# A nanobody against an Aeromonas four-helix bundle protein

A tryptophan in one of the target's loops marks this binding site, which continues across a helical surface rich in aromatic and aliphatic side chains. The target is a ClbS/DfsB family four-helix bundle protein from Aeromonas, possibly one domain of it, and the binder is a 118-residue nanobody.

Target sequence: MGIPQDKAELLLVIDTNFGKLLKALQAVPENRVQELAMEGHSKGTSMSVANLVAYLIGWNELVIKWIERDAAGLPVDFPETGFKWNELGRLAQKFYRDYEGLAYPALLARLMAARARIVELIVTRSDDELYGC

Starting nanobody: QVQLVESGGGLVQAGGSLRLSCAASGSIAGINQMGWYRQAPGKERELVAAIFSVVRSPYYADSVKGRFTISRDNAKNTVYLQMNSLKPEDTAVYYCAAYDWFFLLAYWGQGTQVTVSS

This is the structural model for those sequences.
Amino acid sequence: MGIPQDKAELLLVIDTNFGKLLKALQAVPENRVQELAMEGHSKGTSMSVANLVAYLIGWNELVIKWIERDAAGLPVDFPETGFKWNELGRLAQKFYRDYEGLAYPALLARLMAARARIVELIVTRSDDELYGC
Amino acid sequence: QVQLVESGGGLVQAGGSLRLSCAASGSIAGINQMGWYRQAPGKERELVAAIFSVVRSPYYADSVKGRFTISRDNAKNTVYLQMNSLKPEDTAVYYCAAYDWFFLLAYWGQGTQVTVSS
């Protein structure tokens, strides 16, 4: 499977990959989501499933920010204002803190909303805007 | 499960040009970002240029703006870095990298050496 060549293929790939991820996240018992049982994004650190969901929310909402600013003709601070591409571990820690007040069902709902917004932004673009067709 | 293979590195005199290629294969459907990082001896790895699936404008580091151009050929699953007006400071190992939609998984090529002599 190659790089998507049109909007329909891109949307299918996103839907398939997100569906697999969401199914796995929904299978995690809520009383286990705060356990630091996973390798963290920096060597020698650990993270929880809740941290992973917060991380995914953070990145999806950041991608939405990139899309919206680019569409408005505004500069985009990649990856994020105040962060360099060699500081992705710092950025991950920021995402964990940004969403630490949400219970797991709310974390999953936030992730689904971000995903739905990305799909909406893709659907409203022509194939030419995405691929230069 | 994504393989990235770089080519096009070498030795070039200051003011010269090189074109790097990165061919992607495997399970690449979920890739959001492809780009070029470089690392000089004793320095931190830095992102030089990147293309995104849903953002029209490429990213360029300030140090290469106006000299480097990133492009892609989707039919070949290949990303290119055209490097013009090369300077000795551009000497580094250049790595192709790709991130999935969630920036959960990163894939790296083997690296290709670029050496710019004065």

Every structure and outcome here is a computed estimate, and none has been measured. Residues are numbered sequentially along each chain, not by an antibody scheme. Each variant makes replacements in the nanobody and is compared with the parent, the best design so far.

## 1. Is F52P+V54F predicted to improve binding?

No, it makes predicted binding worse. In CDR2, Phe52 lies against the target's Trp66, Phe78 and Trp85, whereas proline reaches only Phe78. Phe54 keeps valine's contacts with target Ile67 and Ile122 and adds Leu10 and Leu130, but the backbone hydrogen bond to Arg125 disappears. Losing the ring at 52 may be the cost, though the pair cannot be separated here.

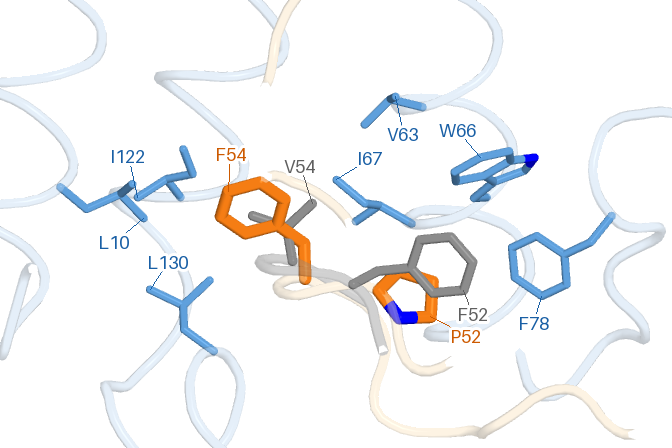
F52P+V54F near target Trp66, Ile67, Phe78 and Leu130, with old side chains gray, new ones orange and target residues blue. Only one of the repeated predictions is pictured each time, with dashes for its possible hydrogen bonds; the text follows the consensus of the predictions, so the two can differ.

## 2. What is the predicted outcome of G26V+S53V?

No meaningful shift. Position 26 in CDR1 makes no lasting contact with the target either way. In CDR2, Ser53 grazes target Leu130, while Val53 rests against Leu10. That new hydrophobic contact brings no evident gain for the pair, and the parent stays.

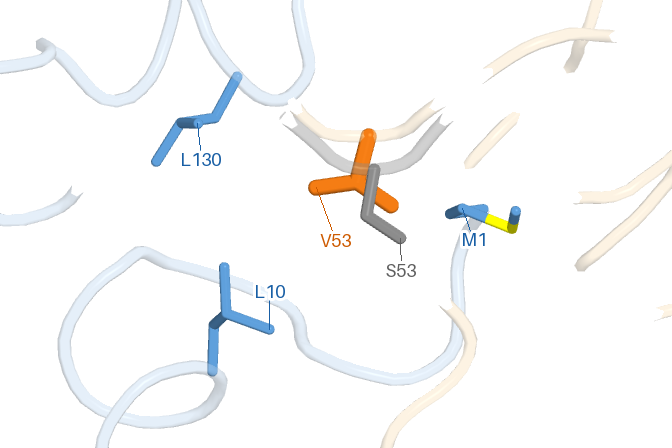
S53V with target Met1, Leu10 and Leu130.

## 3. Is the F52D variant expected to bind more tightly than the parent?

No, far less tightly, and the model cannot place it reliably on the target. Aspartate puts a small, charged group where a ring met target Trp66, Phe78 and Trp85. This aromatic cluster probably needs a large nonpolar partner.

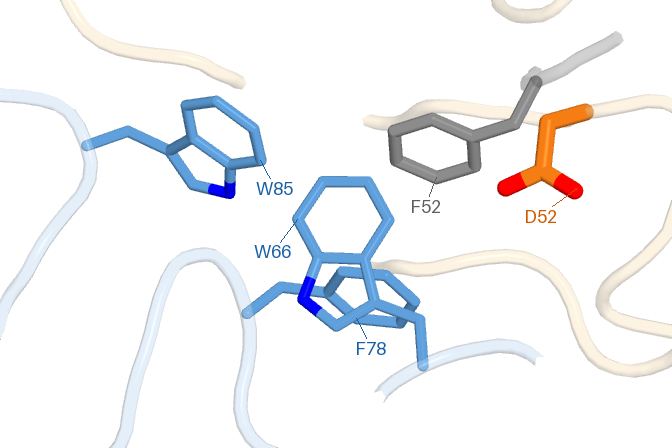
F52D with target Trp66, Phe78 and Trp85.

## 4. Could you check whether F102N gives the target a stronger predicted partner?

Yes, a stronger one, and it becomes the parent. Phe102 in CDR3 touches target Phe18, Leu56 and Asn60, while asparagine touches only Leu56. The lost contacts do not explain a gain, but a small polar side chain may fit beside the polar Asn60 better than a ring does.

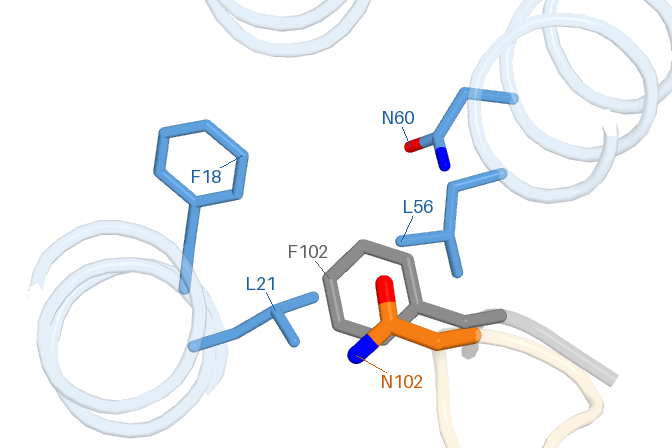
F102N with target Phe18, Leu56 and Asn60.

## 5. Would you keep the F103Y variant or drop it?

Keep it as the new parent, because predicted binding improves. Both rings at this CDR3 position lie against target Trp59 and Trp66, and both residues hydrogen-bond to target Tyr55 through their backbone. Tyrosine preserves the aromatic fit, but the contacts do not show why its hydroxyl helps.

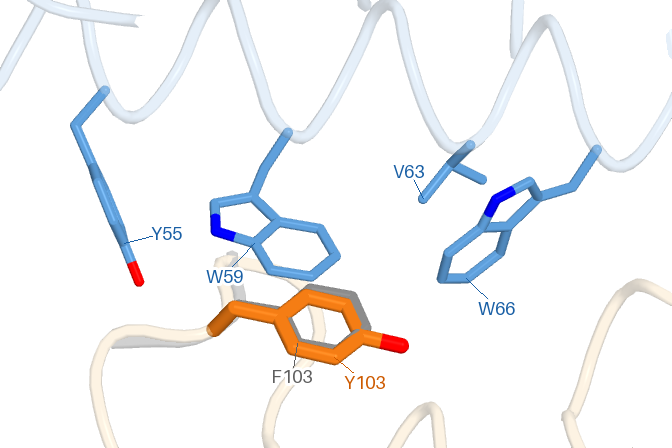
F103Y with target Tyr55, Trp59, Val63 and Trp66.

## 6. If I drop R56S+N102F, would I miss a better binder?

No, drop it, as predicted binding declines sharply. Ser56 in CDR2 keeps arginine's backbone hydrogen bond to target Asp70 and adds another through its side chain. Phe102 regains target Phe18, and the nanobody's Val54 and Arg72 pick up contacts with Leu130. These additions do not explain the decline. Undoing the helpful F102N probably contributes, but serine's share is unknown.

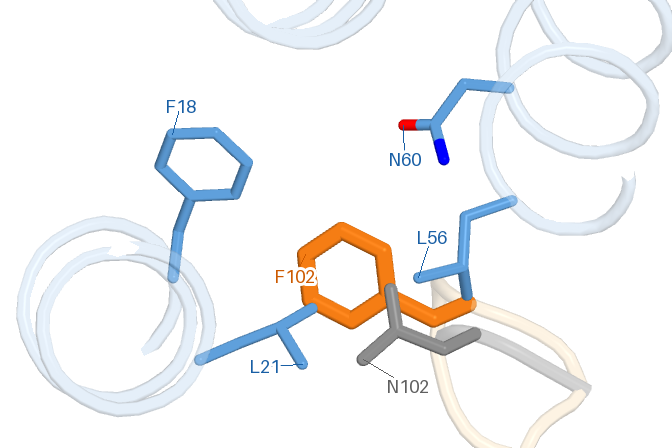
N102F with target Phe18, Leu56 and Asn60.

## 7. Does R56K improve modelled binding?

No, it is roughly neutral, so Arg56 stays. Lysine keeps the backbone hydrogen bond to target Asp70 and also touches Gly132. Another long, flexible, positive side chain seems an adequate substitute beside this acidic residue.

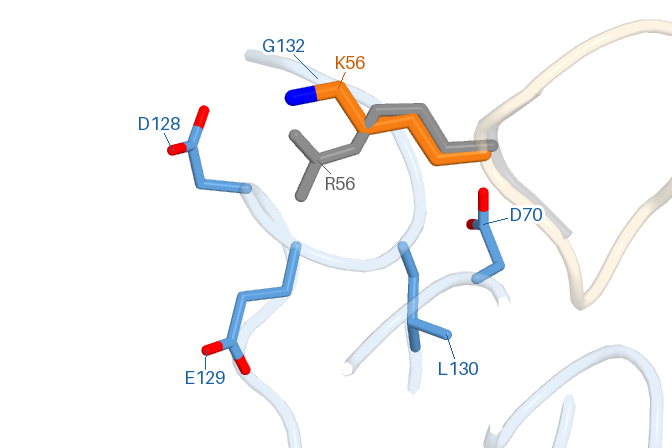
R56K with target Asp70, Glu129 and Gly132.

## 8. What does S57A+N102H do to predicted binding?

It reduces it. Ser57 in CDR2 hydrogen-bonds to target Asp70, whereas alanine only brushes Asp70 and Phe78. His102 keeps target Leu56 and reaches Phe18 and Leu21. A ring at 102 again accompanies a poorer result, but either replacement could be responsible.

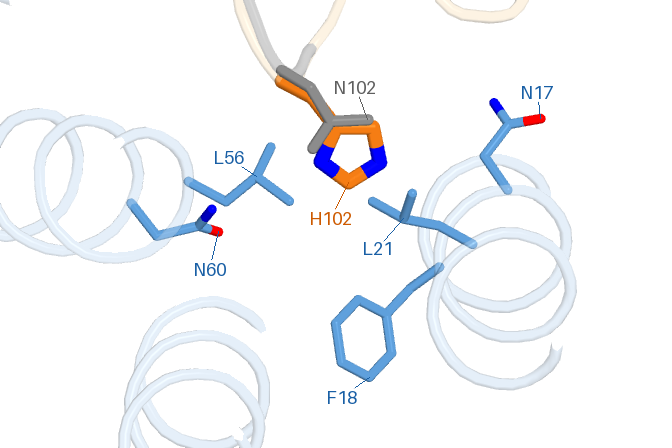
N102H with target Phe18, Leu21, Leu56 and Asn60.

## 9. Does the S57D variant bind more tightly than the parent in the model?

No, less tightly. Serine's hydrogen bond to target Asp70 gives way to a negative charge close to that same carboxylate, and the nanobody's Val55 loses contact with Ile67. Repulsion between the aspartates is the likely cause.

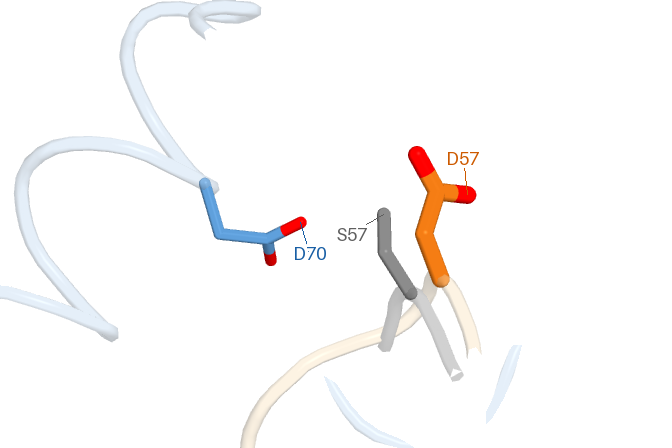
S57D with target Asp70.

## 10. Does N32K give the target a stronger predicted partner?

No, a much weaker one, with no trustworthy bound arrangement. Asn32 in CDR1 only skims target Val63, so its contacts say little about the loss. A long, charged lysine may be hard to accommodate beside this hydrophobic surface.

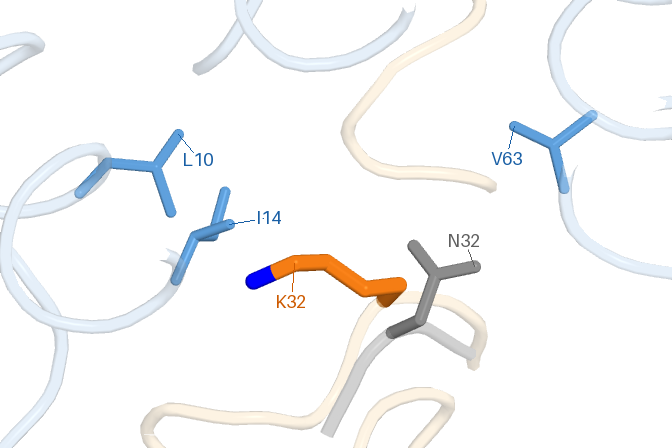
N32K with target Leu10, Ile14 and Val63.

## 11. Should the R56Y variant be kept or dropped?

Drop it, because predicted binding suffers badly and the model finds no convincing placement. Arg56 bonds to target Asp70 through its backbone, which tyrosine could in principle also do. Since lysine is tolerated, the trouble may be the rigid ring, the missing positive charge, or both.

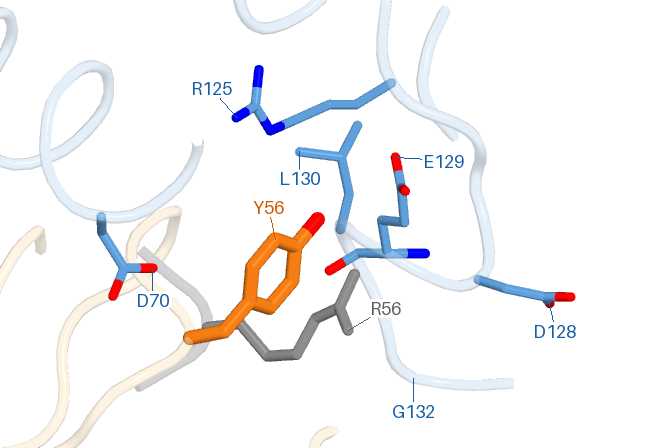
R56Y with target Asp70, Arg125, Glu129 and Gly132.

## 12. Would leaving out S57V mean missing a better binder?

No, it is predicted to bind about the same, and Ser57 stays. Valine trades the hydrogen bond to target Asp70 for close contact with Asp70 and Phe78, while the nanobody's Arg56 gains Gly132. The bond therefore seems dispensable when packing replaces it.

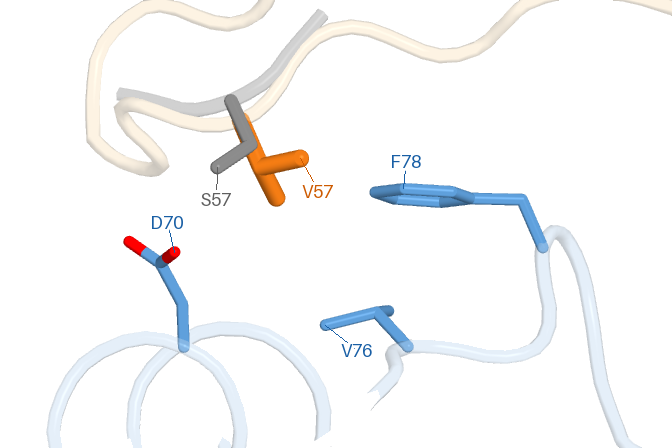
S57V with target Asp70, Val76 and Phe78.

## 13. Is Q33W expected to improve binding?

No, it makes predicted binding much worse. Glutamine and tryptophan at this CDR1 position both touch target Trp85. With tryptophan, however, the nanobody's Phe52 loses Trp85, Asn102 loses Leu56 and Tyr103 loses Trp66. The bulky ring probably pushes its neighbours out of place.

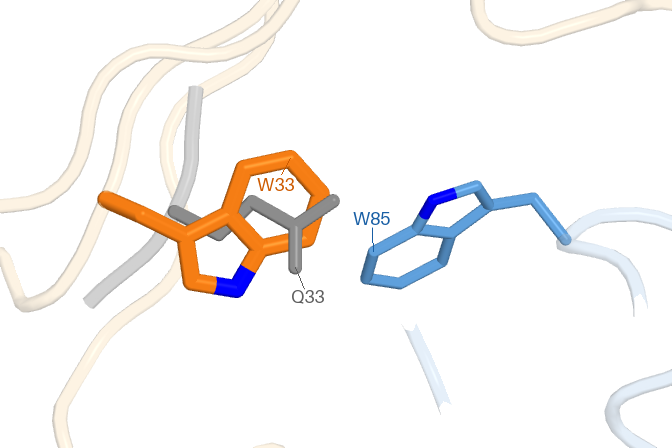
Q33W with target Trp85.

## 14. What is the computed outcome of V54F+N102D?

An improvement, and this variant becomes the parent. Phe54 keeps target Ile67 and Ile122 and adds Arg125 and Leu130. Asp102 stays against target Leu56 while gaining a hydrogen bond to Asn60 and a salt bridge with Arg115. Elsewhere, the nanobody's Ala29 meets Glu9 and Tyr103 meets Val63. Charge pairing is a plausible reason for the gain, although neither replacement is tested alone.

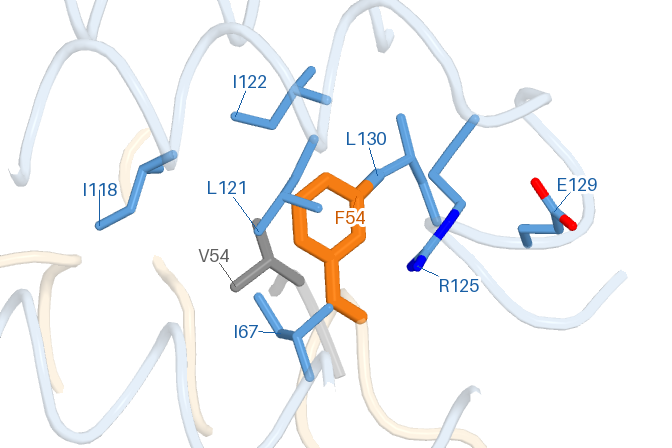
V54F with target Ile67, Ile122, Arg125 and Leu130.

## 15. Is the Y103D variant predicted to bind more tightly than the parent?

No, far less tightly, and its position on the target becomes uncertain. Tyr103 sits against target Trp59, Val63 and Trp66, with its backbone bonded to Tyr55. Aspartate presumably leaves this space unfilled and brings a charge into nonpolar surroundings.

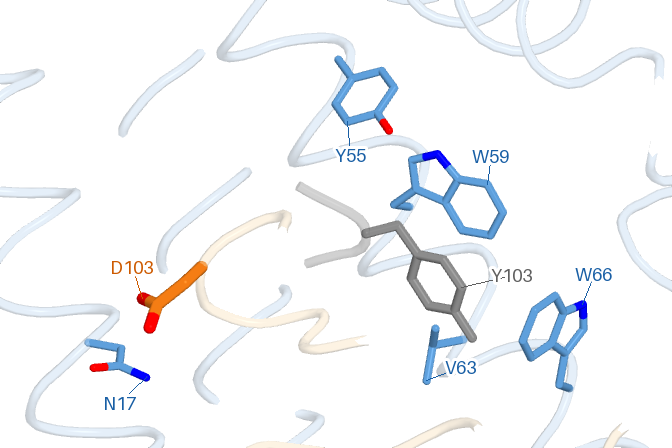
Y103D laid onto the parent's pose, with target Tyr55, Trp59, Val63 and Trp66.

## 16. Could you check whether F54G makes a stronger predicted partner?

Yes, a stronger one, and it is carried forward. The ring's contacts with target Ile67, Ile122, Arg125 and Leu130 vanish, and the nanobody's Trp101 loses Ile14. In exchange, Gly54 forms a backbone-to-backbone hydrogen bond with Leu130. Glycine's small size and flexibility may let CDR2 approach closely enough to make it.

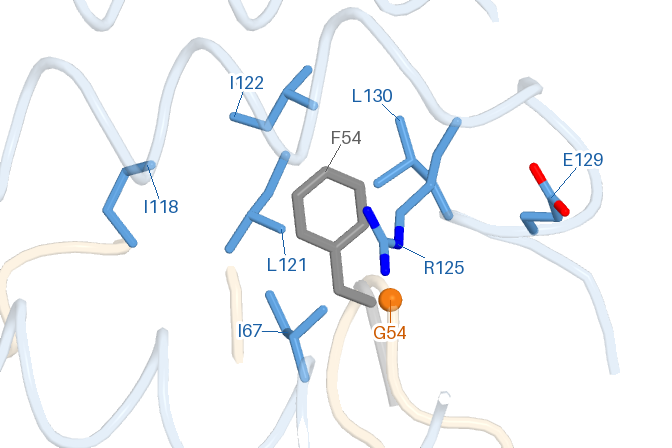
F54G with target Ile67, Ile122, Arg125 and Leu130.

## The resulting design

Variant 16 is the best overall. It differs from the start by V54G+F102D+F103Y, has a confidently modelled interface and is predicted to bind far better.

Final nanobody: QVQLVESGGGLVQAGGSLRLSCAASGSIAGINQMGWYRQAPGKERELVAAIFSGVRSPYYADSVKGRFTISRDNAKNTVYLQMNSLKPEDTAVYYCAAYDWDYLLAYWGQGTQVTVSS

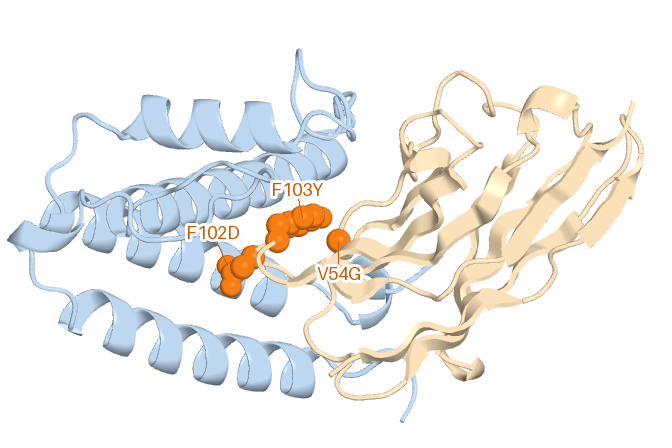
The whole final complex, with the target pale blue, the nanobody pale orange and the side chains that differ from the start as orange spheres.

## What does this target want from a binder?

The predictions favor aromatic rings at nanobody positions 52 and 103: phenylalanine against target Trp66, Phe78 and Trp85, and tyrosine against Trp59, Val63 and Trp66. The nanobody's Trp101 covers the aliphatic patch around Leu10, Ile67 and Ile122, while its Gln33, Leu47 and Tyr59 gather around Trp85. Of these supporting residues, only Gln33 is tested.

Around that core, the models favor a small polar side chain at 102, with aspartate able to pair with target Asn60 and Arg115. They prefer glycine to phenylalanine at 54, where the backbone meets Leu130. Near target Asp70, they accept arginine or lysine at 56 and serine or valine at 57.

They disfavor aspartate at 52, 57 or 103, lysine at 32, tryptophan at 33, tyrosine at 56 and phenylalanine at 102. Extra contacts alone are a poor guide here, since predicted binding improves when phenylalanine at 102 or 54 gives way to something smaller.